# A nanobody against a DUF1871 family protein

Our target is a DUF1871 family protein from Bacillaceae: MEKGAIYTHFPQGCVLIAYKEEINMERSANNVVTKHVNNWDPELLLEMGAPDDEYEFEIERITKEISRCQDEIEVAEVIKDIFDDSFGRDFPLEECLEIAKKIWVNLHN

Our starting nanobody, numbered sequentially, is: QVQLQESGGGLVQAGGSLRLSCAASGSSVSDYAMDWDRQAPGKQRELVATILRGGRTYYADSVKGRFTISRDNAKNTVYLQMNSLKPEDTAVYYCNARDFLTSRNVENYWGQGTQVTVSS

Co-folded model of the target and the binder:
Amino acid sequence: MEKGAIYTHFPQGCVLIAYKEEINMERSANNVVTKHVNNWDPELLLEMGAPDDEYEFEIERITKEISRCQDEIEVAEVIKDIFDDSFGRDFPLEECLEIAKKIWVNLHN
Amino acid sequence: QVQLQESGGGLVQAGGSLRLSCAASGSSVSDYAMDWDRQAPGKQRELVATILRGGRTYYADSVKGRFTISRDNAKNTVYLQMNSLKPEDTAVYYCNARDFLTSRNVENYWGQGTQVTVSS
């Protein structure tokens, strides 16, 4: 009961526990997406000297969609849709799938 | 501010070679990250190759080992040597200069594009 959960005999305690668990899952997913997107660096922005939060807008969008994904192929489609939109370039689905597989494995292990 | 003019495109048979040129004026190519992008009919533009200000180069997986980007500062020109060409390399090729000022203020300067057509 002590692992960041608050349990009370009031109904509010159940809502707070669920809310805290949702926040923790989003933070974990955001960290995983950040790691793999920054390592990918497909626009070479980090290589050019941009700070490590350069892709944070794309990462946030991916993180918000990822909980609805059923497999790594759907994750790859989300990554591609968001990056194509943000940068006006075609990011090959096969390249996005390589990143998506790493993200998927890390989120489900 | 920097102006870019591509040349060297044309029709070539599969397995052949072409060299594209991107002549710059108004500023030195050495002050920018220089990209080659391509756009096939009905598709979005994709990044093909980049040469950074320090000379480090990067390539799309689809062209690694076949294409080489280089820069000649004396002629203020960036080149794309394309070898072992395939029909899927058919596209309009664009030169781009990126002036990275801040994380949210990247300026892009594009050329007009040059057509490359690879026949089987």

All structures and outcomes here are computed, and none has been measured in the laboratory.

## The loops around target L44 and M48

We begin with R98K/S103V in the binder's CDR3. R98 hydrogen-bonds to the backbone of target E43 and lies against M48, while S103 touches target P51. With these replacements, the binder is predicted to hold the target far less firmly. No reliable complex emerges. Lysine may be a poor substitute for arginine's broad hydrogen-bonding tip, but we cannot separate the two changes.

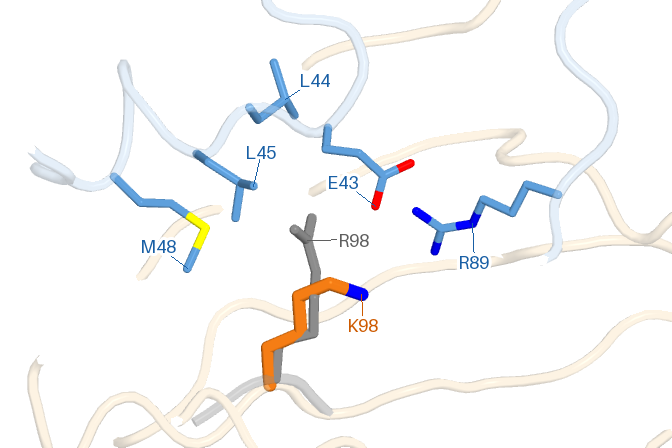
R98K overlaid on the parent's pose near target E43, M48 and R89, with the old side chain gray, the new one orange and target residues blue. In every panel, a dashed line is a polar contact in that particular model; some don't hold up in repeat predictions, and the text doesn't count them.

Next comes Y58H in CDR2, where tyrosine rests against target L44. Our calculations indicate that it favors complex formation. Histidine keeps that contact and adds a hydrogen bond to target E47, probably because its ring nitrogen is well placed for the carboxylate. This design becomes the parent.

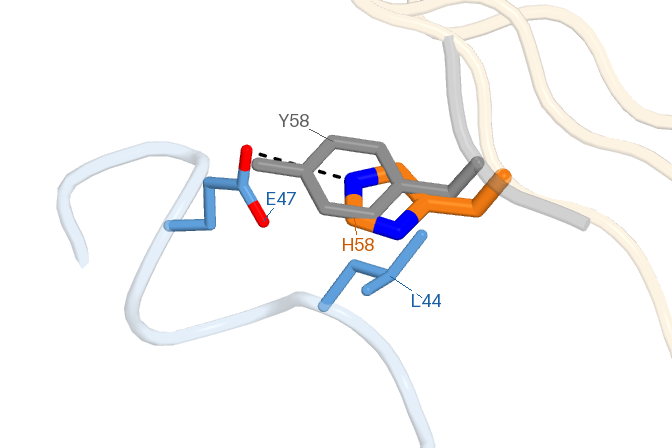
Y58H beside target L44 and E47.

A33I/S103G changes a CDR1 alanine touching target M48 and the serine against target P51. This variant is predicted to lose much of its affinity, and its placement becomes uncertain. Isoleucine could crowd the methionine, or glycine could loosen CDR3.

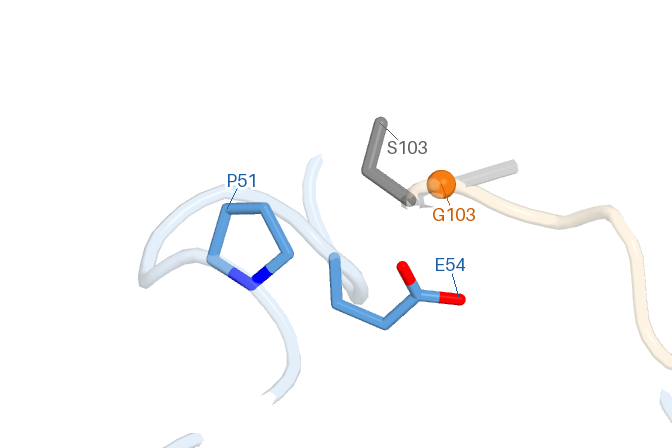
S103G near target P51 and E54.

R98L/R104M replaces the arginine at target E43 and another that forms salt bridges with target D53 and E56. Following this change, modelled binding is sharply reduced. We get no trustworthy arrangement, plausibly because two positive charges have vanished from an acidic surface.

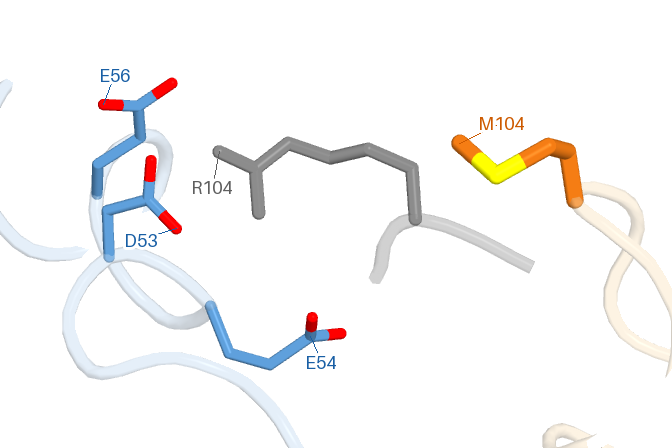
R104M overlaid on the parent's pose near target D53, E54 and E56.

A33K/R53I alters the alanine against target M48 and a CDR2 arginine with no lasting target contact. After these replacements, expected affinity is much lower, with no dependable binding mode. A long, charged lysine may fit badly beside methionine, though R53I could also contribute.

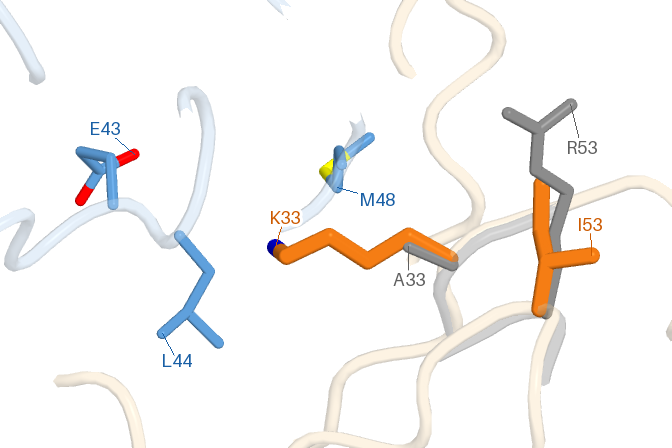
A33K/R53I overlaid on the parent's pose, with target E43, L44 and M48.

## CDR3 and the neighboring CDR2 edge

Now consider F100W/S103V. The phenylalanine lies against target M48 and A50, the serine against P51. With this pair, the binder is predicted to hold the target more firmly. Tryptophan spans target M48 through P51, valine meets L45, and binder R104 trades its salt bridge with target D53 for one with E58 while also touching F87. Broader nonpolar contact likely helps, and the loop evidently can accommodate valine. We carry both replacements forward.

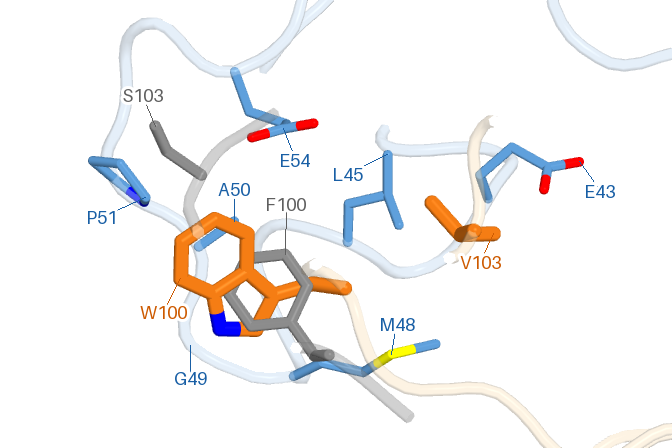
F100W/S103V with target L45, M48, G49, A50 and P51.

N108S changes a CDR3 residue that has no persistent contact with the target. Our calculations indicate that it is roughly neutral toward complex formation. Serine makes no steady contact either, which probably explains the indifference. The parent stays.

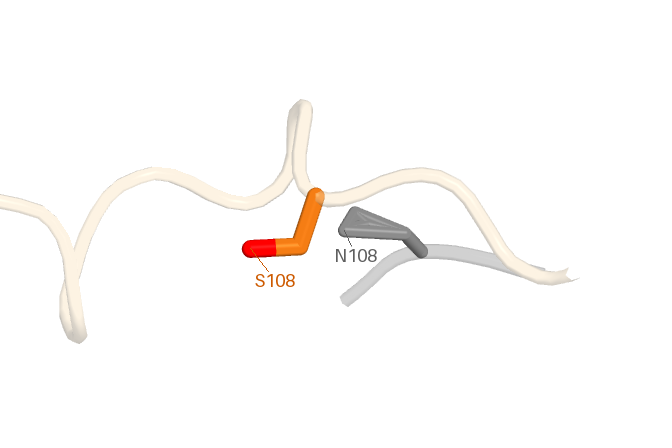
N108S, with no target residue close enough to draw.

H58W replaces the histidine that touches target L44 and hydrogen-bonds to E47. The variant is predicted to lose affinity heavily, and no credible complex forms. The larger indole may be unable to fit while preserving that bond.

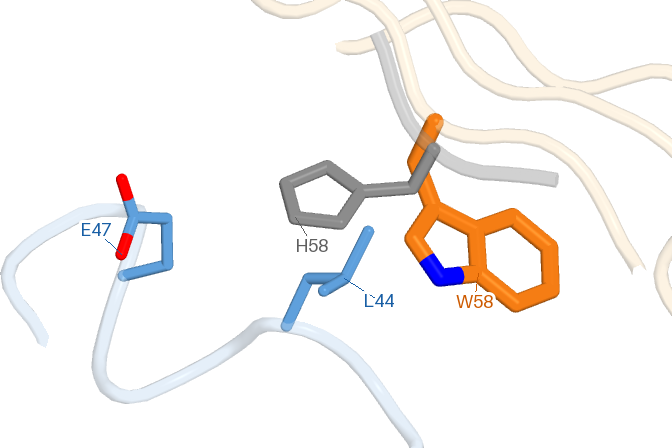
H58W beside target L44 and E47.

In D99Y/T102S, the CDR3 aspartate only grazes target M48, and the threonine has no regular partner. Following these replacements, predicted binding is enhanced. Tyrosine makes no steady contact and serine just brushes target E54, but their neighbors shift. Binder W100 leaves target M48 and G49 and hydrogen-bonds to E54, V103 meets target P51 and D53, and binder L52 loses target M48.

The benefit therefore seems indirect, perhaps from a reshaped loop or one less negative charge near an acidic target. Both replacements enter the parent.

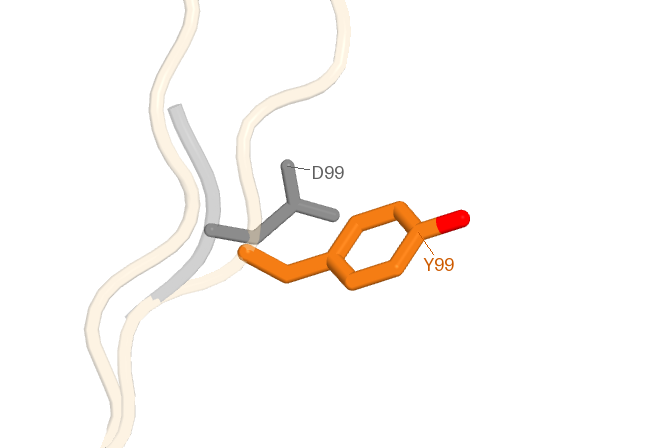
D99Y, with no target residue close enough to draw.

## The patch from target L45 to E58, and its flanks

W100H/R104K changes two well-connected residues. W100 touches target A50 and P51 and hydrogen-bonds to E54. R104 makes a backbone hydrogen bond with target E54, leans on F57 and pairs with E58. After this change, computed affinity is far lower. Histidine retains only target A50, and lysine pairs with E56 instead. Binder R98 also loses a salt bridge it has acquired with target E43, and V103 lets go of target D53 and E54. The smaller side chains seem unable to keep the loop seated.

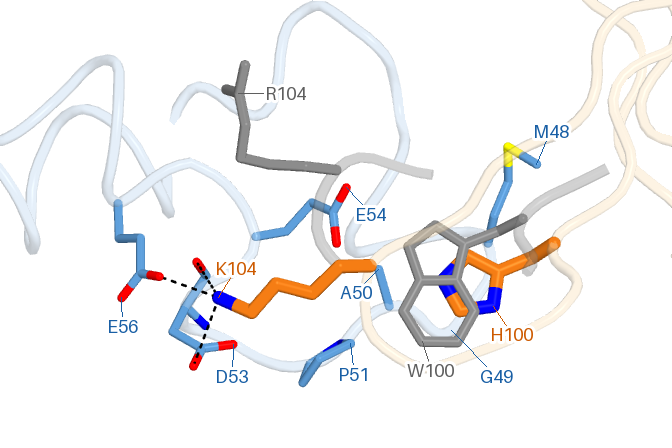
W100H/R104K with target A50, P51, E54 and E56.

V106M lengthens a CDR3 side chain resting on target L45. With methionine, the binder is expected to hold the target much less firmly. It reaches both L45 and M48 on the target, yet binder V103 loses target D53 and E54. Extra length may displace the loop, so a new contact need not be a gain.

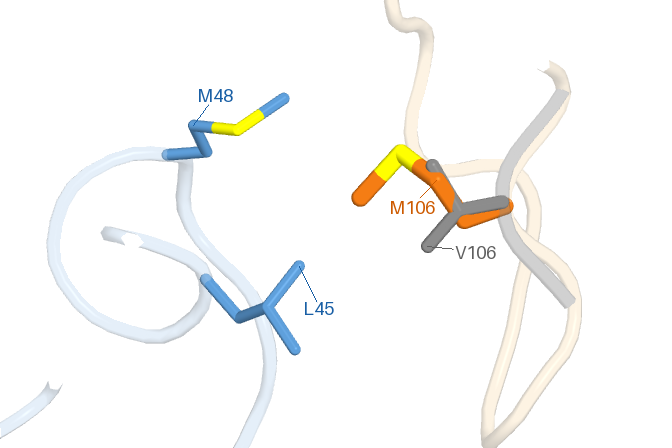
V106M beside target L45 and M48.

A33M/D35Y takes us to CDR1, where alanine touches target M48 and aspartate forms a salt bridge with target R89. Our calculations indicate that the pair strongly disfavors complex formation, leaving the binder without a well-defined position. Tyrosine cannot supply the negative charge, and either larger side chain could cause crowding.

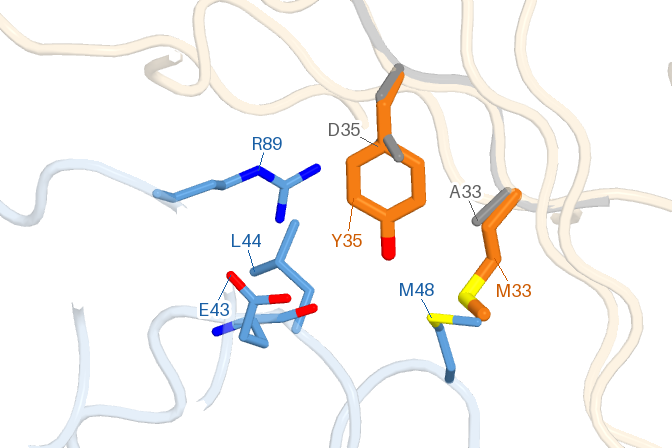
A33M/D35Y overlaid on the parent's pose near target L44, M48 and R89.

H58Y/W100F restores two starting residues, replacing the histidine bonded to target E47 and the tryptophan bonded to target E54. This variant is predicted to lose a great deal of affinity, with no convincing complex. Both hydrogen bonds are probably forfeited. Since the starting design accommodated these residues, the remodelled loop may have come to depend on tryptophan.

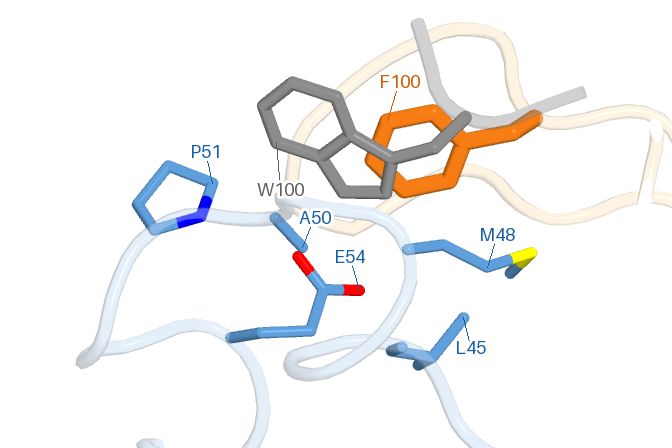
W100F near target A50, P51 and E54.

Now we take R104K alone, at the arginine contacting target E54, F57 and E58. Following this replacement, modelled binding is greatly reduced. Lysine keeps the backbone hydrogen bond and the E58 salt bridge but loses F57. Binder R98 again loses its salt bridge with target E43, and V103 loses target D53. Charge alone appears insufficient: arginine's flat guanidinium may sit better against the aromatic ring and steady the loop.

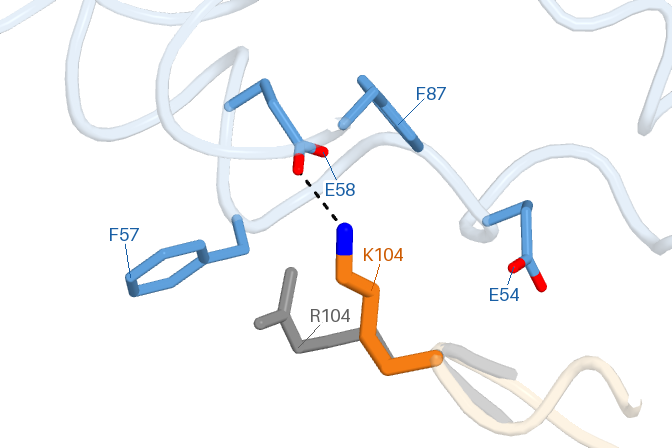
R104K with target E54, F57, E58 and F87.

V103L enlarges the residue lying against target P51, D53 and E54. After this replacement, predicted affinity is about the same. Leucine gives up P51 but keeps the other two, suggesting some latitude in shape here. The parent retains valine.

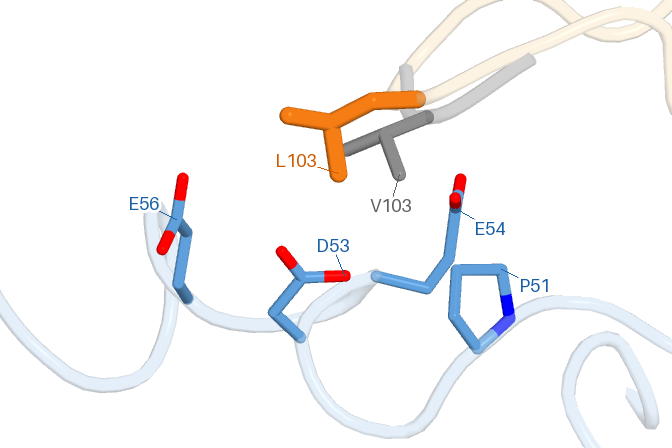
V103L near target P51, D53 and E54.

R98F/W100I replaces the arginine bound to target E43 and the tryptophan covering target A50, P51 and E54. With these changes, the binder is predicted to hold the target far less firmly, and its location is unresolved. Neither new side chain can donate a hydrogen bond, which may leave both glutamates without these anchors.

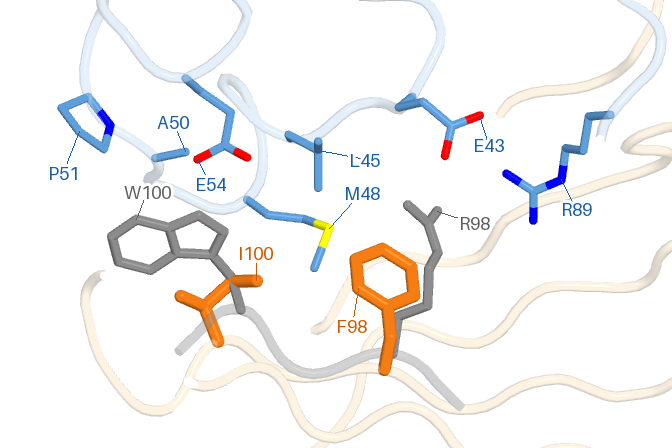
R98F/W100I overlaid on the parent's pose near target E43, A50, P51 and E54.

H58I/R104Y changes the histidine at target L44 and E47 and the arginine at target E54, F57 and E58. Our calculations indicate that it heavily disfavors complex formation. No reliable structure of the pair results, plausibly because isoleucine cannot bond to E47 and tyrosine cannot form a salt bridge with E58.

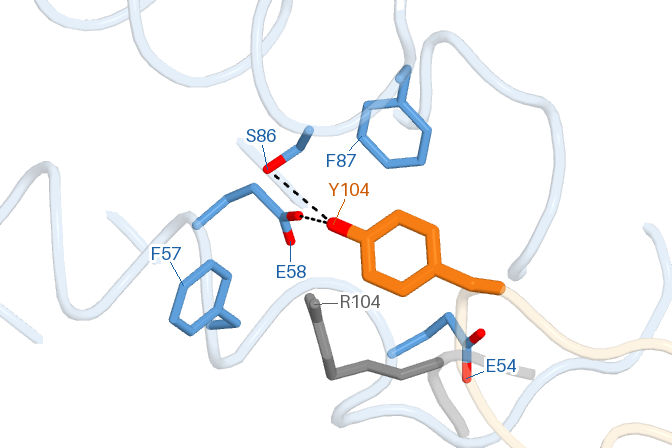
R104Y near target E54, F57 and E58.

T50N/W100L alters a CDR2 threonine touching target L44 and the tryptophan at target A50, P51 and E54. The variant is predicted to lose affinity. Asparagine keeps L44, while leucine settles on target M48, G49 and A50, abandoning P51 and E54. Binder V103 also loses target E54, although R104 gains contacts with target D53 and E54. The missing indole is a likely cause, but T50N may share responsibility.

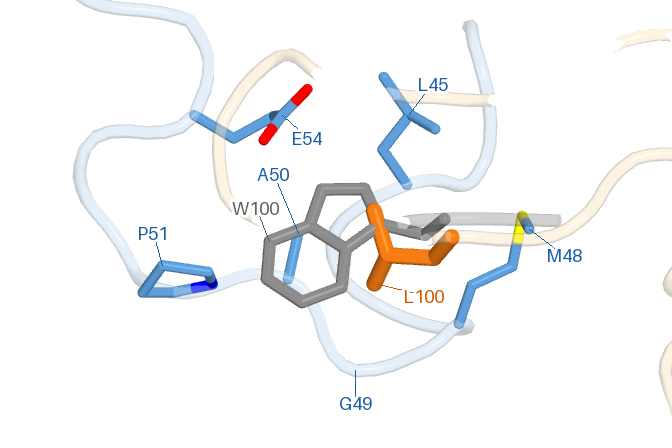
W100L with target M48, G49, A50, P51 and E54.

## The whole interface

The best design carries Y58H/D99Y/F100W/T102S/S103V. It is predicted to bind far better than the starting nanobody, with a confidently modelled interface.

Its sequence is: QVQLQESGGGLVQAGGSLRLSCAASGSSVSDYAMDWDRQAPGKQRELVATILRGGRTHYADSVKGRFTISRDNAKNTVYLQMNSLKPEDTAVYYCNARYWLSVRNVENYWGQGTQVTVSS

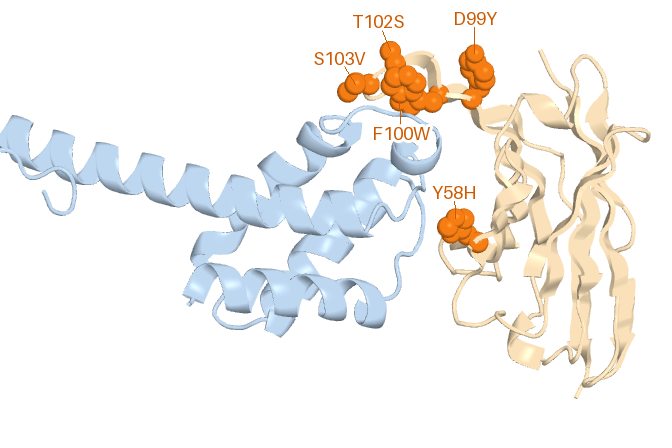
The final complex, with the target pale blue, the binder pale orange and side chains that differ from the start as orange spheres.

So what does this target want? The predictions favor hydrogen-bond donors and positive charges facing its glutamates. Binder H58 and R56 meet target E47, and R98 meets target E43. Binder W100 combines a broad ring against target A50 and P51 with a bond to E54, while R104 pairs with target E58 and rests on F57. Target R89 calls for the opposite charge, supplied by binder D35 and D37.

Nearby, the predictions favor modest nonpolar side chains on the binder: valine or leucine at 103, valine at 106 against target L45, and probably alanine at 33 against target M48. Y99 and S102 are favored as a pair despite making almost no contact.

The clearest things to avoid, each computed as a single replacement, are tryptophan at binder position 58, lysine at 104 and methionine at 106. The predictions also discourage enlarging A33, replacing R98 or shrinking W100, although that evidence comes only from paired changes.